A minibinder against an Actinomycetes head-tail adaptor protein

The binder covered a patch of the head-tail adaptor protein from Actinomycetes where a short, leucine-rich N-terminal helix lay beside several strands, with polar and charged residues around the edges.

Target sequence: MSLNQLLTQPLSVQTMGAPTKDAYGDEIPGGLGTPFVVLGFLEQKASVEFQADRDTTVSDWVAHMRVTRLSGATWIPTLIGHLDQITFQGQLFQVNGVPEHAYNPRLQAVSHLICKLVAISG

Starting binder, 77 residues: MSEKQKELAKKLIELIKGSPSFTEKQVEYIAEQLDTGKRSARAIAFRVATNMIDFGEENPEIKALIAEIMEQIKKEQ

Structure prediction before any mutation:
Amino acid sequence: MSLNQLLTQPLSVQTMGAPTKDAYGDEIPGGLGTPFVVLGFLEQKASVEFQADRDTTVSDWVAHMRVTRLSGATWIPTLIGHLDQITFQGQLFQVNGVPEHAYNPRLQAVSHLICKLVAISG
Amino acid sequence: MSEKQKELAKKLIELIKGSPSFTEKQVEYIAEQLDTGKRSARAIAFRVATNMIDFGEENPEIKALIAEIMEQIKKEQ
Repeated sequence: MSLNQLLTQPLSVQTMGAPTKDAYGDEIPGGLGTPFVVLGFLEQKASVEFQADRDTTVSDWVAHMRVTRLSGATWIPTLIGHLDQITFQGQLFQVNGVPEHAYNPRLQAVSHLICKLVAISG
Repeated sequence: MSEKQKELAKKLIELIKGSPSFTEKQVEYIAEQLDTGKRSARAIAFRVATNMIDFGEENPEIKALIAEIMEQIKKEQ
């Protein structure tokens, strides 16, 4: 069985650059890189007992991603990390924490990446 | 999720009851998630596929039904 038939959503990824410093030594947040597409599956995990205490929007979002992506005509490893951003269907998310590599010991290979997300639009 | 997608996901849940890749408790949890609308048919198909890969199960009926779910989703887009 292959996950490729299930990992078909085009997720637009922008990596977060490292912080720099201005002329006064104050930190400047890193900028977003050029968008690239990773094929995957973005889902919302709802909690039955979870309720936003106020009007806050809190979502348990997860992106499952292929371990490679197309760069021009070449497949290269998908590089995505903490604070990187994902856009899908006009909705913006930020990666929360270090992505998991779903290692399958039977295959001795990573089958896909798992990114916990926070919705940051709104 | 359409009624057709939900119907296909229910058929998938019936198939995995006999699968070594799932415990009875896992099947009950997946069924509850579908019935309450907390998970889409696609999410259920993804969970089933990953469990089968992790367990190393080859089951043509389950594979075919997953493909059918994905085709139905494409038709409805």

All structures here were modelled, and every effect on binding was a computational judgment of the interface, never a measurement. Each candidate carried replacements in the binder and was compared with the parent, meaning the best design up to that point.

1. R42→E replaced an arginine in binder helix 3 that hydrogen-bonded to the target's T8 and L6 backbone and lay against its Q9 and F41. This was predicted to destabilize the complex severely, and no reliable binding arrangement emerged. Glutamate cannot donate a hydrogen bond to a backbone carbonyl, which may explain the loss.

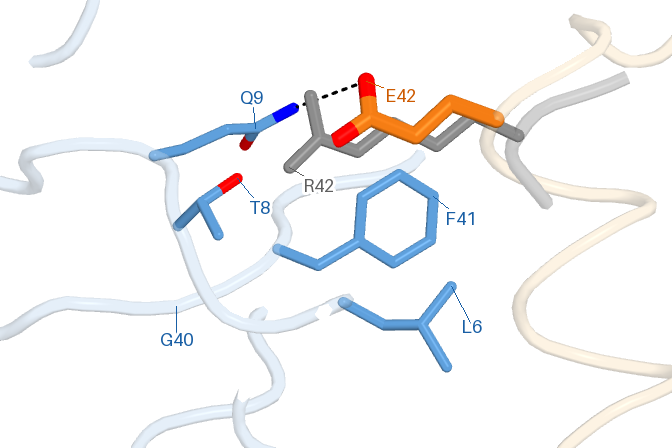
R42→E near target L6, T8, Q9 and F41, with the old side chain gray, the new one orange and target residues blue. Dashes in these pictures mark polar contacts in a single prediction; a bond that most other predictions lack is treated as absent in the text.

2. I66→S changed a helix 4 residue that rested on target M1 and L6. The candidate scored far below the parent and could not be placed with confidence. A small, polar serine probably left those two greasy side chains without a hydrophobic partner.

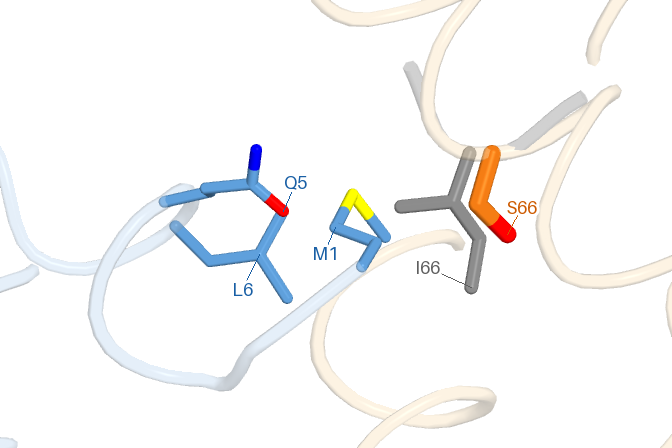
I66→S beside target M1, Q5 and L6.

3. R39→V and F46→N came together. Binder loop residue R39 had formed a salt bridge with target E43 while lying against the like-charged K45, and F46 in helix 3 had nestled among target L3, L6, L7, F41, H64 and H112. The pair was predicted to be very harmful, leaving the binding mode uncertain. Putting a polar amide into that largely nonpolar pocket seemed the likelier cause, though neither replacement was tested alone.

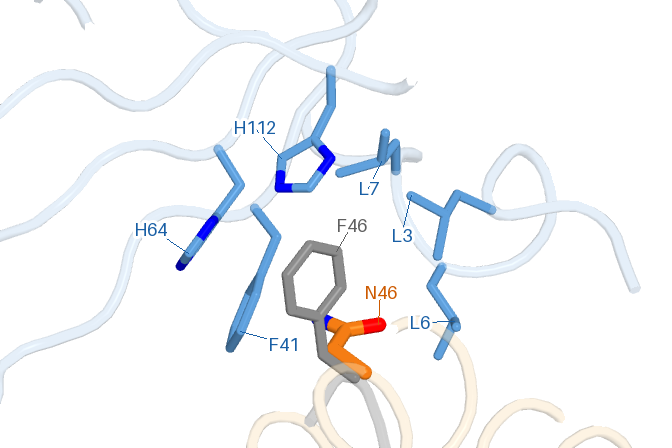
F46→N among target L3, L6, L7, F41, H64 and H112, with the variant overlaid on the parent's pose.

4. F55→E altered a helix 3 residue that only grazed target R106. It was predicted to be harmless but no real help, so the parent stayed. The glutamate residue made a backbone hydrogen bond to R106 without forming a salt bridge, suggesting that the side chain mattered little at this edge.

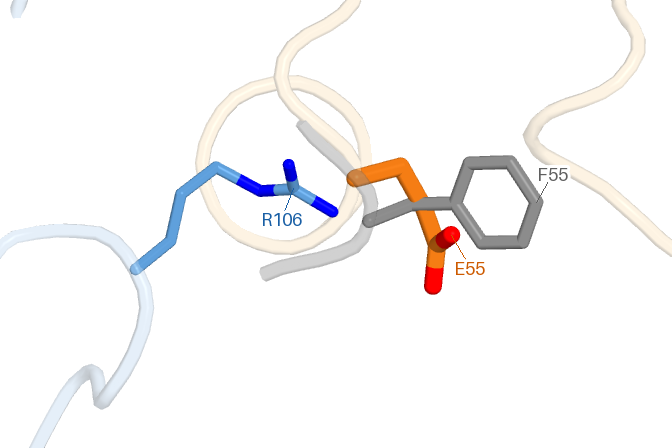
F55→E next to target R106.

5. K38→Y and I66→F changed a binder loop lysine lying against target V48 and the isoleucine over target M1 and L6. Together they were predicted to destabilize the complex greatly, and the model found no convincing placement. Phenylalanine may have been too bulky for position 66, just as serine may have been too small and polar, but the tyrosine could also have been responsible.

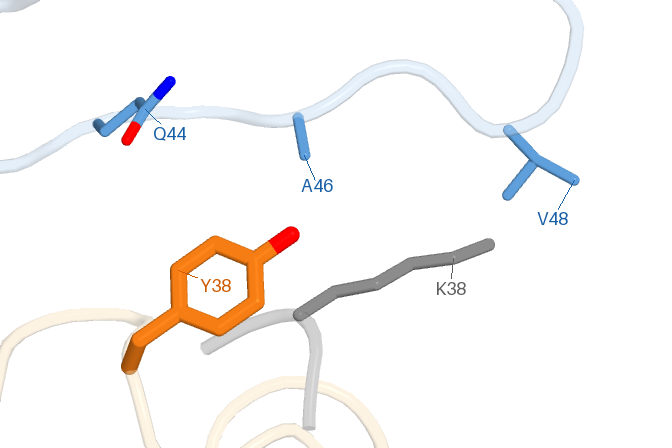
K38→Y near target Q44, A46 and V48, with the variant superimposed on the parent's pose.

6. K38→R kept the positive charge on the residue beside target V48. This candidate scored level with the parent and was not adopted. Arginine gave up V48 and merely brushed target Q44 and A46, so that particular contact appeared dispensable.

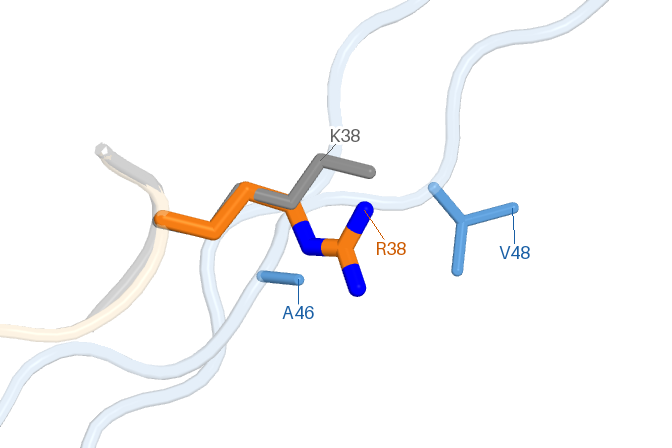
K38→R with target A46 and V48.

7. A9→L enlarged a residue in binder helix 1 that had no lasting contact with the target. The predicted effect was neutral, and the parent was retained. Leucine also stayed clear of the target. Elsewhere, binder I53 reached target L107 and binder E58 hydrogen-bonded to the target M1 backbone, without any evident benefit.

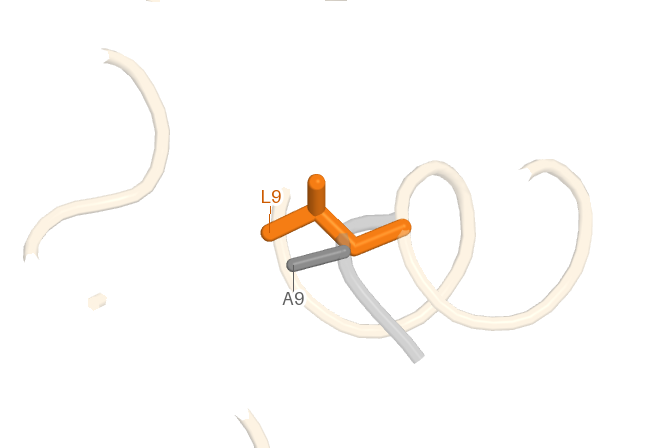
A9→L, with no target residue near enough to be drawn.

8. R39→E and R42→K reversed the charge paired with target E43 and shortened the side chain bonded to target L6 and T8. The result scored far below the parent, with no dependable model of the complex. Glutamate could have repelled E43, and lysine lacks arginine's flat group of hydrogen-bond donors. Either or both might have done the damage.

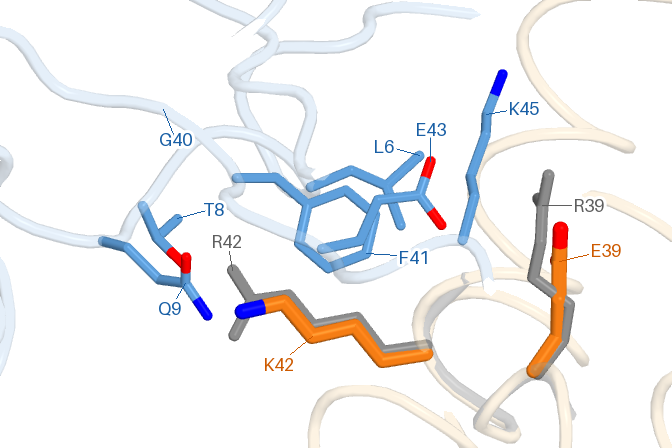
R42→K and R39→E near target L6, T8, F41, E43 and K45, with the variant placed on the parent's pose.

9. E3→K changed a helix 1 residue away from the interface, and M52→L changed a helix 3 residue touching target M1. The combination was predicted to be harmless, with no gain that would displace the parent. Binder K3 remained out of contact and L52 still met M1, consistent with one hydrophobic side chain standing in for another.

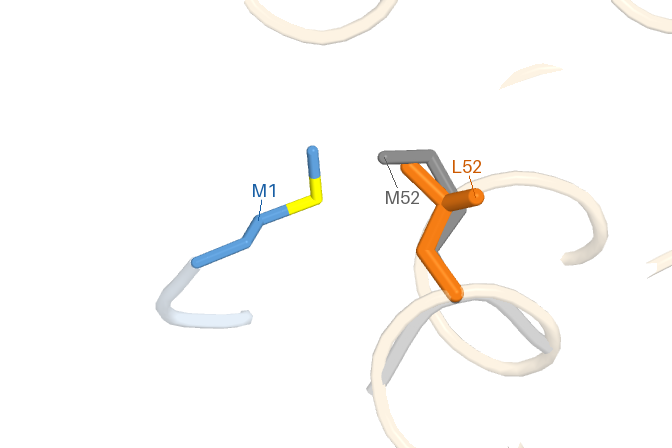
M52→L against target M1.

10. R39→Y and I53→Q removed the arginine beside target E43 and K45, and a helix 3 isoleucine that touched target M1 and L3 and made a backbone hydrogen bond with N104. The pair was predicted to stabilize the complex and became the parent. Q53 kept that backbone bond and the L3 contact, reached L107, and added hydrogen bonds to N104 and the M1 backbone. Y39 found no consistent partner, but binder R47 took over the salt bridge to E43, while binder T50 lost touch with L3. Glutamine plausibly suited this partly polar rim, although the credit could not be divided between the replacements.

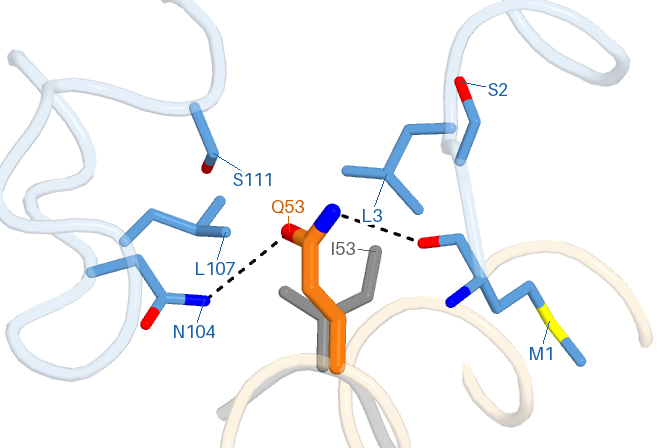
I53→Q surrounded by target M1, S2, L3, N104, L107 and S111.

11. R47→Y and D54→E both fell in helix 3, where R47 paired with target E43, close to K45, and D54 hydrogen-bonded to target N104. They were predicted to be highly harmful, and the binder's position became uncertain. With R39 already gone, tyrosine removed the remaining charged partner for E43, while the longer glutamate may have fitted N104 poorly. Their effects were not separated.

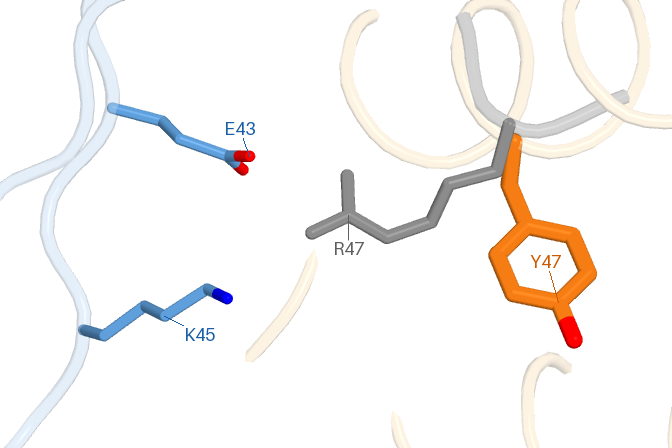
R47→Y near target E43 and K45, with the variant overlaid on the parent's pose.

12. R42→H replaced the arginine that still bonded to the target's T8 and L6 backbone and touched Q9 and F41. This candidate scored above the parent and took its place. Histidine kept only the L6 backbone bond and the F41 contact. Binder Q53 shifted against target N104 and gained a hydrogen bond to S111, giving up L107 and its bond to M1, and binder A49 drew away from M1. A compact, flat hydrogen-bond donor apparently sufficed at position 42, though the contacts did not clearly explain the gain.

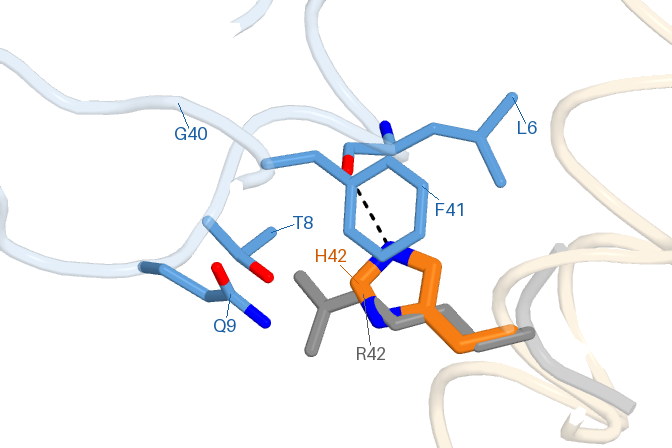
R42→H alongside target L6, T8, Q9 and F41.

13. A49→H and M52→A changed two helix 3 residues, an alanine in faint contact with target M1, L3 and L6 and the methionine against M1. The pair was predicted to destabilize the complex and was dropped. H49 pressed against all three target residues, whereas A52 no longer reached the target. Binder F46 picked up L3 but lost L6 and H112, and Q53 lost L3. The histidine may have crowded its neighbors, or the missing methionine contact may have been the cost.

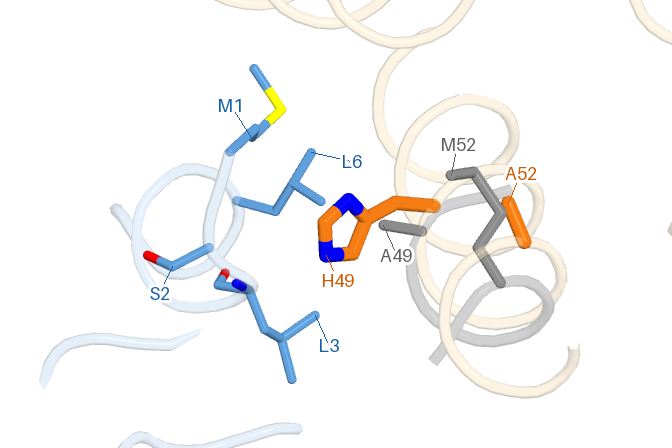
A49→H and M52→A near target M1, S2, L3 and L6.

14. A43→D and E58→Q changed a helix 3 alanine that skimmed target F41 and E43, and a loop glutamate that lay against target R106 in a salt bridge. The candidate scored far below the parent and yielded no trustworthy arrangement. Aspartate would have put a negative charge near an aromatic ring and another acid, while glutamine could not keep the salt bridge. Both were plausible causes.

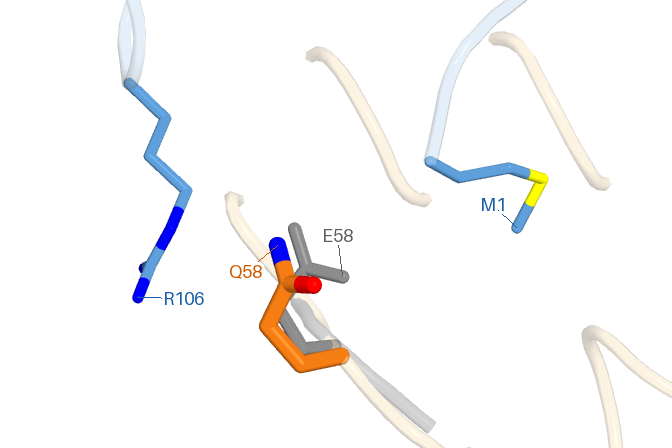
E58→Q near target M1 and R106, with the variant superimposed on the parent's pose.

15. H42→E replaced the histidine that bonded to the target L6 backbone and rested on F41. It was predicted to be very harmful, again leaving no credible binding mode. Glutamate had now fared badly in place of both arginine and histidine, supporting the inference that this site favored a donor and tolerated negative charge poorly.

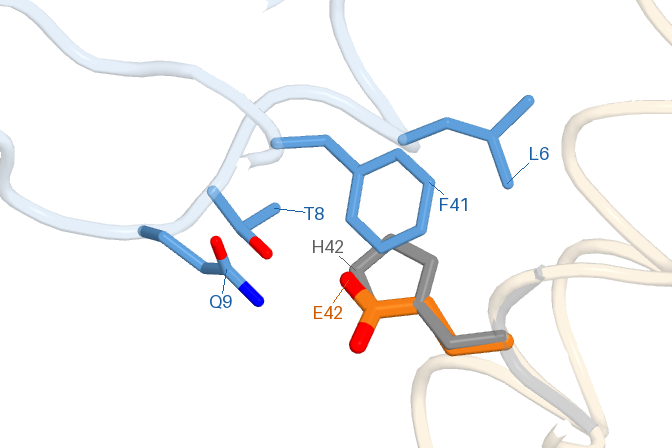
H42→E near target L6, T8, Q9 and F41, with the variant placed on the parent's pose.

16. A9→L returned to the helix 1 alanine, still out of contact with the target, in a parent now carrying Y39, H42 and Q53. This time it was predicted to be helpful and was kept. Leucine itself still did not reach the target. Binder A49 settled against target M1 and L6, F46 traded H112 for L3, and Q53 eased off N104. Leucine may have adjusted the packing of the binder's own helices, but its neutral showing in candidate 7 suggested that any benefit depended on the surrounding sequence.

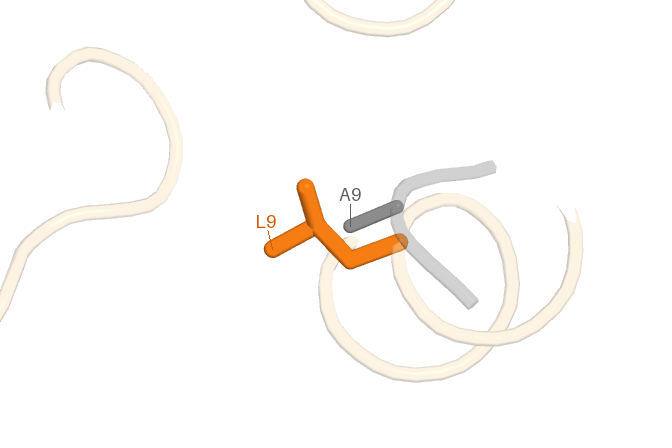
A9→L in the later parent, with no target residue close enough to show.

The best design overall was candidate 16, combining A9→L, R39→Y, H42 in place of R42, and I53→Q. It scored far above the starting design, and its interface was predicted with confidence.

Final sequence: MSEKQKELLKKLIELIKGSPSFTEKQVEYIAEQLDTGKYSAHAIAFRVATNMQDFGEENPEIKALIAEIMEQIKKEQ

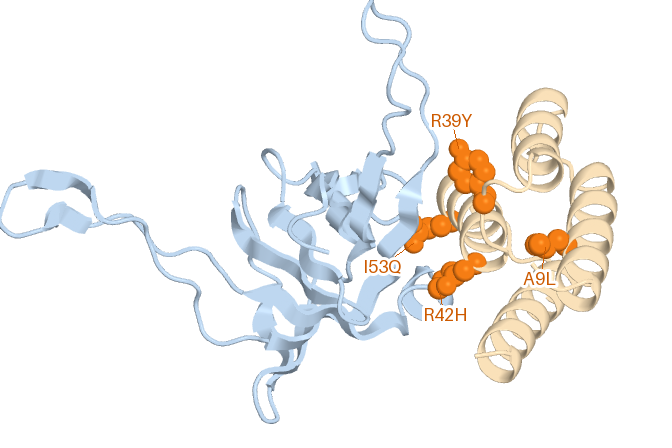
The whole final complex, with the target pale blue, the binder pale orange and side chains that differ from the start as orange spheres.

The predictions favored a hydrophobic center on this target. Binder F46 sat among target L3, L6, L7, F41 and H64, while binder A49, M52, I66 and M70 covered the target's M1 and L6 between them. Isoleucine was strongly preferred to serine at 66, and leucine was an acceptable substitute at 52. Position 42 favored a side chain able to donate a hydrogen bond to the target L6 backbone and lie against F41, with histidine ahead of arginine.

Around that center, the favored design used polar partners: Q53 beside target L3, L107 and S111, D54 for target N104, and R47 for target E43. Binder positions 38 and 55 each tolerated a replacement without gain. The clearest things to avoid were glutamate at 42 and serine at 66. On the weaker evidence of paired replacements, the predictions also argued against a polar residue at 46, an acid at 39 or 43, extra bulk at 49 or 66, and leaving target E43 without a positive partner.